# Mutating a minibinder against MyD88

The target is myeloid differentiation primary response protein MyD88.

Target sequence: MLPLAALNMRVRRRLSLFLNVRTQVAADWTALAEEMDFEYLEIRQLETQADPTGRLLDAWQGRPGASVGRLLELLTKLGRDDVLLELGPSIEEDCQKYIAAALEHHHHHH

Starting binder: MIRFYDIELGPNFRAFIKISKRGDRSTGILLFERRTPSGEWVLTIRIFERTGATLEELLAIVLAELARLIEEARRQ

In silico complex, binder last:
């Protein structure tokens, strides 16, 4: 499973723009945190942060099952297909670059 | 109407599919994961939108793309 570290800062900032906005009609970072099994008090602590989506992803990254694929499944289940539509190509590109960098760093000198 | 499919295609392939219809707009999402020889997972994302399609027609389109991705992965 691809780690969240594969996502570059541009993608992470755009995730925050989508999910930091609190609405009553669309799932936000708090709904995502609930799906990630964060407890009420943990969510309340994150709520005090300037970028709660960013801090949520940082906290989740150290937990079992955290991955780019799982993040996208959760967003899809939450009805946030708009995030996938807007960021999917960028996420795919970041993941491809991450894997390519890990495997091919010496081949370009052959 | 919304349907989810979580498909494990052996040890090296996994697929997650969501299809939905609202009004006459049908939307599909395919998350395809394949395992590299090094043991890392590559993620491919495909989004499908069709006006006037039934969920069955949309699912057929999504499954055809999944089959294509599996075939492409096997050739590598």

All structures and binding outcomes here are computational predictions, not experimental measurements.

## K18Y+L31F

What happens when binder strands 2 and 3 each receive an aromatic ring? The mutant ranks far lower than the reference, the best design so far, which is still the starting binder. In the reference, K18 forms a salt bridge with target D81 and hydrogen-bonds to the backbone of T76, while L31 rests against target L72 and E73. The mutant cannot be placed reliably, so lost charge and added bulk are both possible causes.

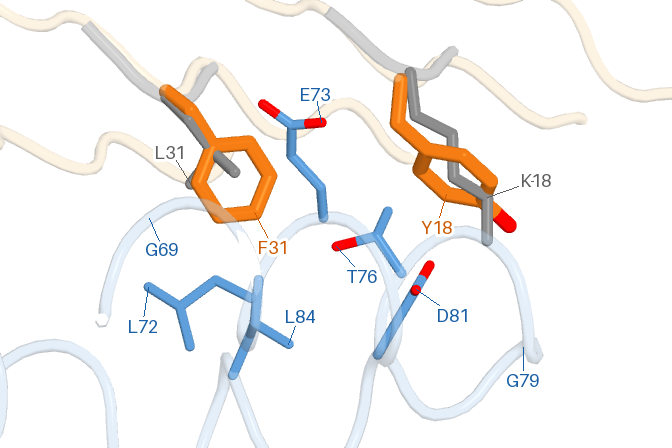
K18Y+L31F overlaid on the reference pose near target L72, E73, T76 and D81, with old side chains gray, new ones orange and target residues blue. Only one of the repeated predictions is pictured each time, with dashes for its possible hydrogen bonds; only those that persist from model to model count as bonds in the text.

## E33Y

How does tyrosine compare with glutamate on strand 3? Predicted binding is greatly improved, and this mutant becomes the reference. Binder E33 sits close to target E73, a like charge. Y33 instead hydrogen-bonds to E73 and the backbone of G69, and lies against target M1 and G69. Binder D6 also ceases to crowd E73. The gain probably comes from exchanging repulsion for packing and hydrogen bonds.

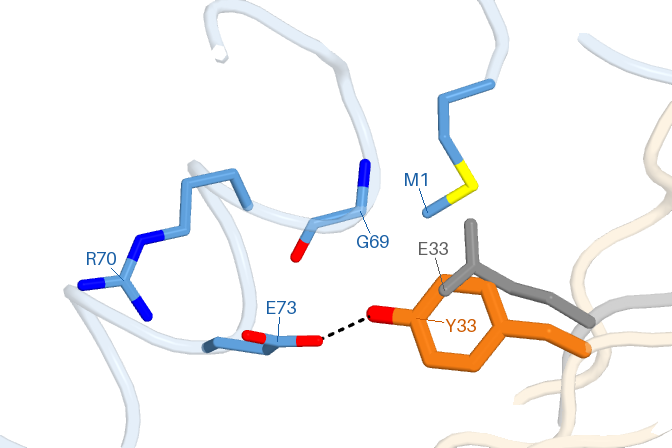
E33Y beside target M1, G69, R70 and E73.

## E40L+T44R

What if strand 4 trades an acid for leucine and a threonine for arginine? The pair is predicted to be advantageous and joins the reference. Where E40 only grazes target I99, L40 packs against it. Where T44 hardly reaches target E92, R44 forms a salt bridge. Each suits its partner chemically, though their contributions cannot be separated.

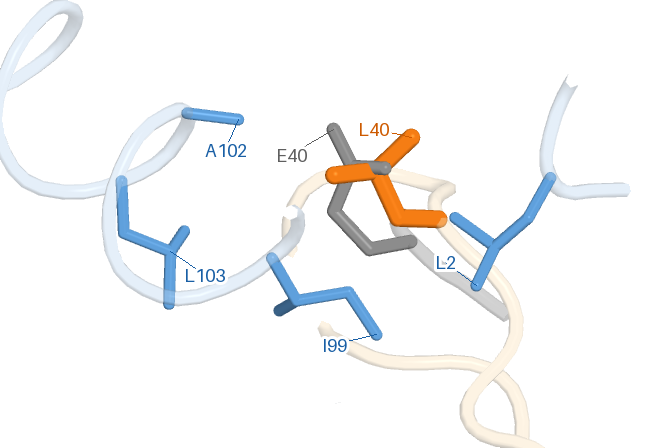
E40L near target L2, I99, A102 and L103.

## F16N+I45Y

Can strand 2 give up a ring while strand 4 gains one? The mutant ranks far lower, and its placement is uncertain. Binder F16 normally covers target E73, T76 and K77, while I45 nestles among target L72, G88, I91 and E92. Asparagine may cover too little surface, and tyrosine may need too much room.

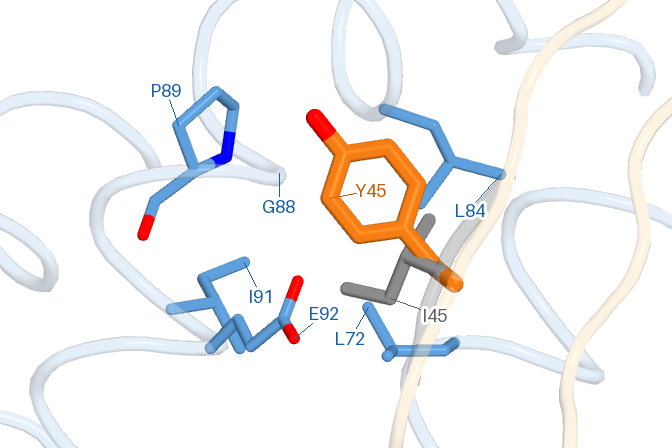
I45Y near target L72, G88, I91 and E92.

## R14F+L43I

What follows from phenylalanine on strand 2 and a leucine isomer on strand 4? Predicted binding is sharply reduced. Binder R14's salt bridge with target E73 disappears, and F14 finds no lasting partner. Binder position 43 only brushes the target, around G69 and L72, with either side chain. The lost bridge is the likelier explanation, although it is not tested alone.

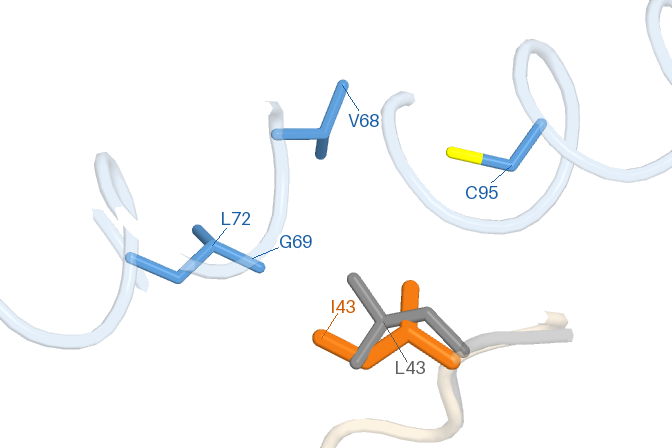
L43I beside target V68, G69, L72 and C95.

## R14L+K18R

Suppose strand 2 loses one arginine and gains another: how does it fare? This is predicted to be severely damaging, leaving no dependable binding geometry. Leucine cannot reproduce R14's salt bridge to target E73. R18 keeps its charge, but may not fit against target T76 and D81 as lysine does.

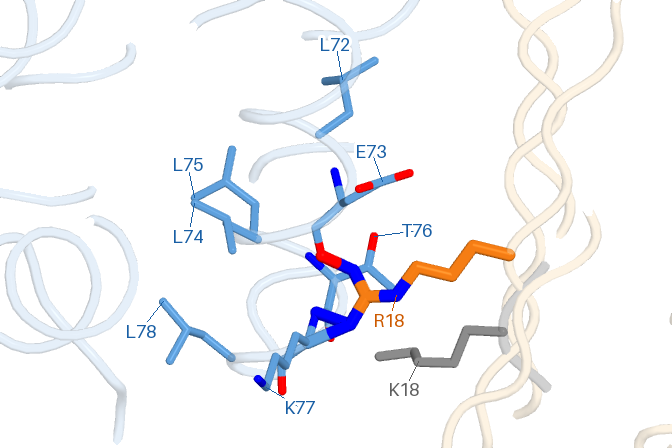
K18R near target E73, T76 and K77.

## K18E+L40I

What does a charge reversal on strand 2 do alongside a conservative swap on strand 4? The mutant ranks far lower and cannot be positioned with confidence. In the reference arrangement, E18 would face target D81, plausibly turning attraction into repulsion. Isoleucine might also disturb L40's fit against target I99.

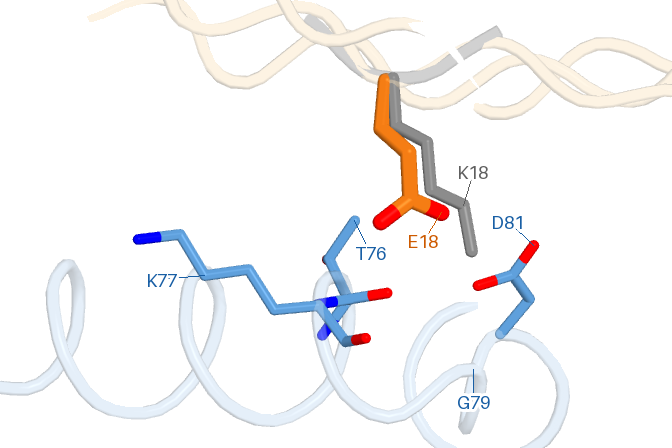
K18E overlaid on the reference pose near target T76, K77 and D81.

## F4Y+E49G

How much do an added hydroxyl on strand 1 and a glycine on strand 4 matter? Predicted binding is heavily reduced, and the docking becomes uncertain. Binder F4 leans on target K77, whereas E49 has no persistent partner. The contacts offer no clear explanation, though glycine's flexibility can destabilize a strand.

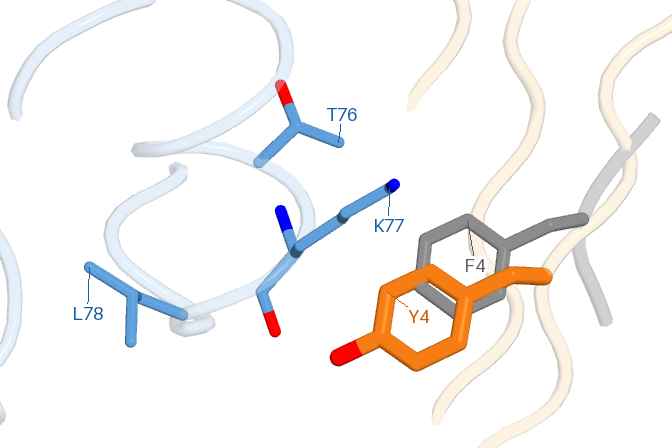
F4Y overlaid on the reference pose near target T76, K77 and L78.

## R50L

Does it matter whether this strand 4 position is charged or hydrophobic? The mutation is predicted to be tolerated, with about the same ranking, and the reference stays. Neither arginine nor leucine consistently touches the target, which probably explains the indifference.

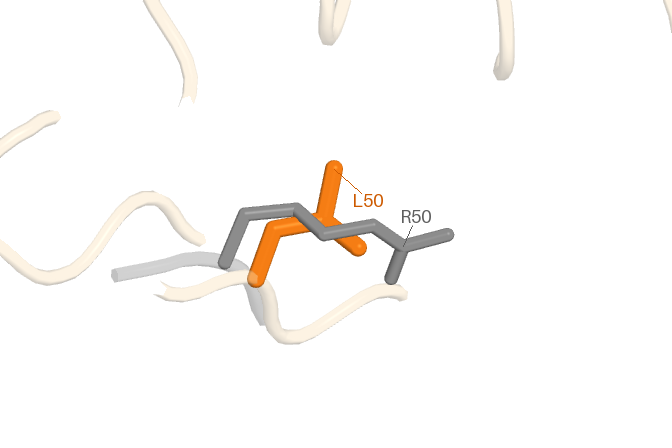
R50L, with no target residue close enough to draw.

## L31H+I45P

What do histidine on strand 3 and proline on strand 4 bring? The mutant ranks far lower, without a trustworthy placement. Histidine puts a polar ring where L31 meets target L72 and E73. Binder I45 makes a backbone hydrogen bond to target E92, and proline, which lacks an amide hydrogen, may disrupt both that bond and the strand.

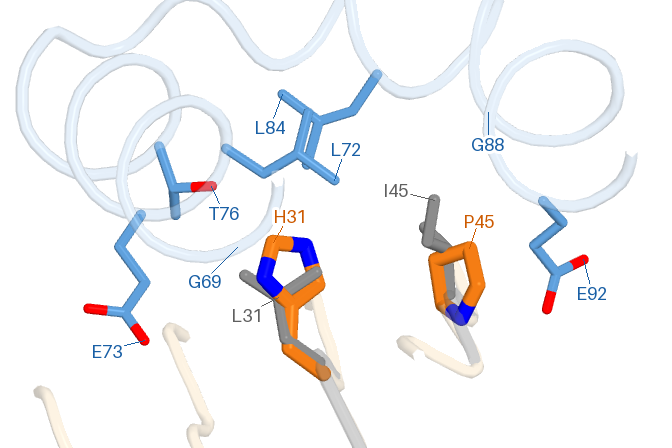
L31H+I45P overlaid on the reference pose near target L72, E73, G88 and E92.

## R44T+I45T

How do neighboring threonines serve on strand 4? They are predicted to be very damaging, and the complex is poorly defined. T44 gives up the salt bridge to target E92, while T45 offers a smaller, more polar group to target L72 and I91. Earlier designs dock with T44, so suspicion leans toward position 45.

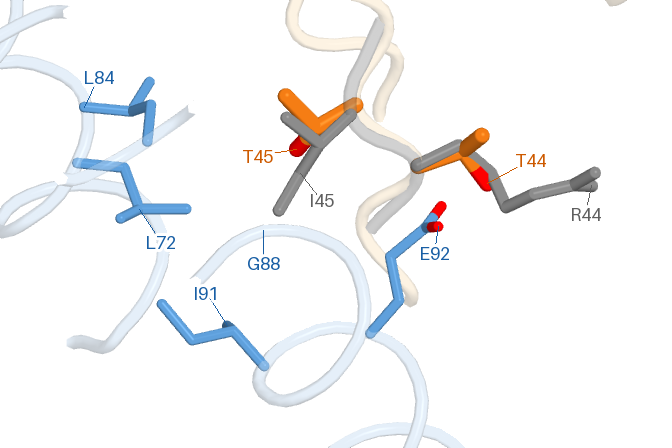
R44T+I45T overlaid on the reference pose near target L72, I91 and E92.

## W41Y+R44K

What if strand 4 keeps its aromatic and basic character with different side chains? Predicted binding is greatly reduced. Y41 lies against target L2 and I99 instead of M1, and K44 only skims target E92 and Q96, without a salt bridge. Binder Y33 loses its packing with M1, and L40 and V42 lose theirs with I99. New contacts, from binder S38 to M1 and V42 to L72, apparently fail to compensate.

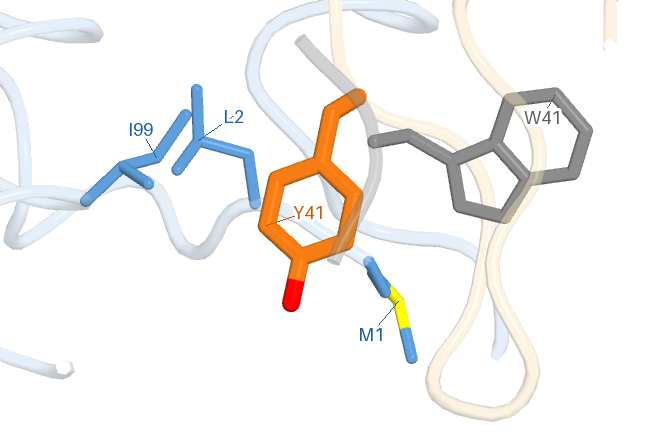
W41Y beside target M1, L2 and I99.

## S26A

What is the effect of removing a hydroxyl from strand 3? Predicted binding is essentially unchanged, and the mutation is not carried forward. Neither side chain engages the target steadily. Binder L40 picks up a contact with target L2, to no evident benefit.

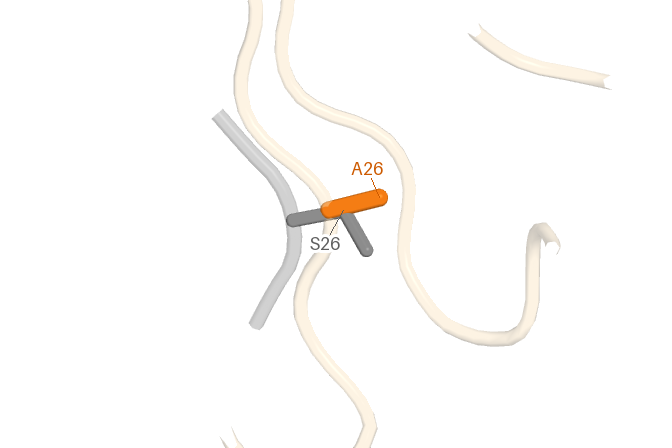
S26A, with no target residue near enough to show.

## I45N+R46V

Can adjacent strand 4 positions exchange polar and hydrophobic roles? This mutant ranks far lower, and the model cannot settle where it sits. Asparagine would bring an amide to target L72 and I91, while valine cannot keep R46's salt bridge with target E92. Either mismatch could be responsible.

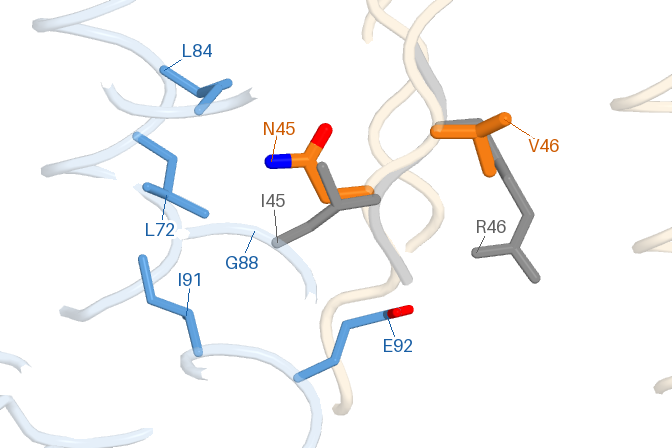
I45N+R46V overlaid on the reference pose near target L72, I91 and E92.

## R44K+I45V

What about slightly smaller side chains of the same classes on strand 4? The pair is predicted to be strongly damaging, with no reliable docking. Lysine may again miss the bridge to target E92, and valine, a carbon short of isoleucine, may underfill the space beside target L72, G88 and I91.

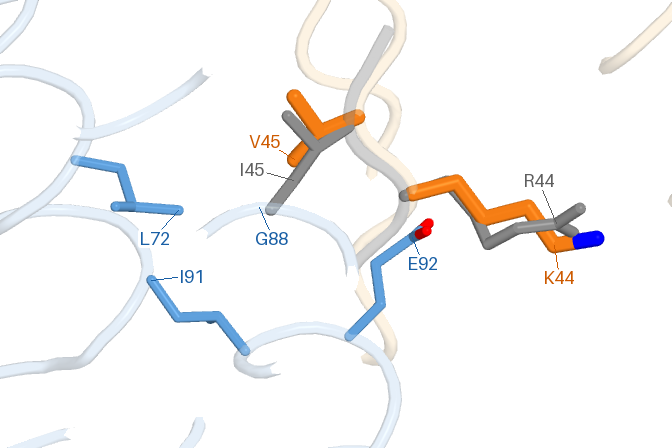
R44K+I45V overlaid on the reference pose near target L72, G88, I91 and E92.

## S38E+L58I

How do a glutamate in a loop and an isoleucine in the binder's helix perform? The mutant ranks higher and becomes the reference. S38 scarcely reaches target L103, but the longer E38 packs against it, presumably through its methylene groups. Binder L40 now meets L103 too. Position 58 makes no sustained target contact before or after, so the loop is the likelier source of the gain, though neither mutation is isolated.

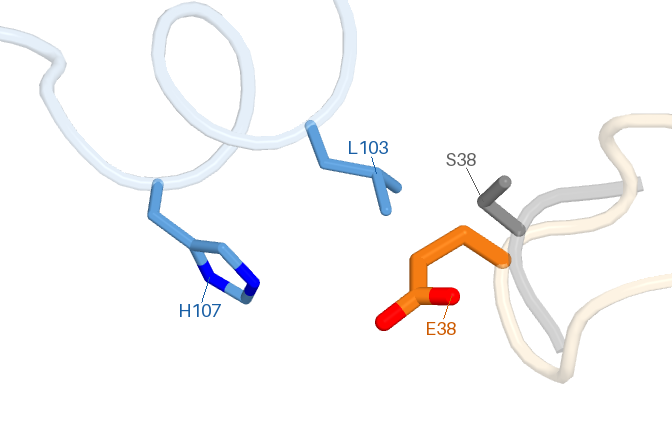
S38E beside target L103 and H107.

## What the predictions favor

The best design carries E33Y+S38E+E40L+T44R+L58I. It ranks far higher than the starting binder, and its interface is confidently predicted.

Final binder: MIRFYDIELGPNFRAFIKISKRGDRSTGILLFYRRTPEGLWVLRIRIFERTGATLEEILAIVLAELARLIEEARRQ

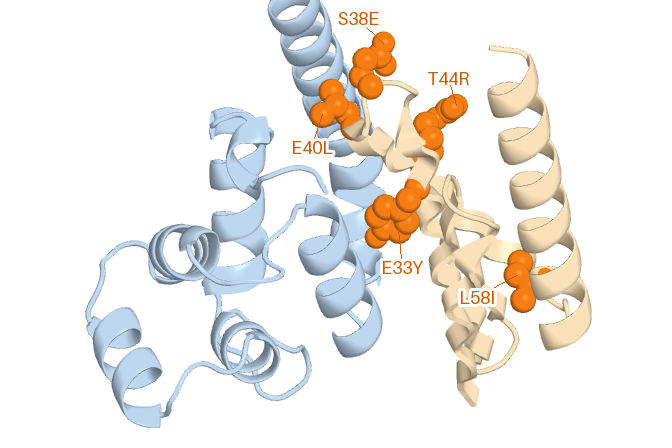
The final complex, with the target pale blue, the binder pale orange and side chains that differ from the start as orange spheres.

The predictions favor a binder sheet that meets the target's acids with positive charges: R14 for E73, K18 for D81, and R44 and R46 for E92. The clearest single lesson is at binder position 33, where tyrosine's ring and hydroxyl suit target M1, G69 and E73 far better than glutamate does.

Hydrophobic side chains supply most of the remaining interface. Binder F4 and F16 cover target K77, L31 and I45 meet L72, I29 and I47 meet L84, and W41 meets M1. Binder L40 and V42 cover target I99, with E38 and L40 extending to L103.

The predictions argue against placing acids beside target E73 or D81, giving up salt bridges, or assuming that similar side chains are interchangeable. Every mutant altering binder R14, K18 or I45 ranks far lower, although each also carries a second mutation. Binder positions 26 and 50, away from the target, tolerate the changes tried but gain nothing from them.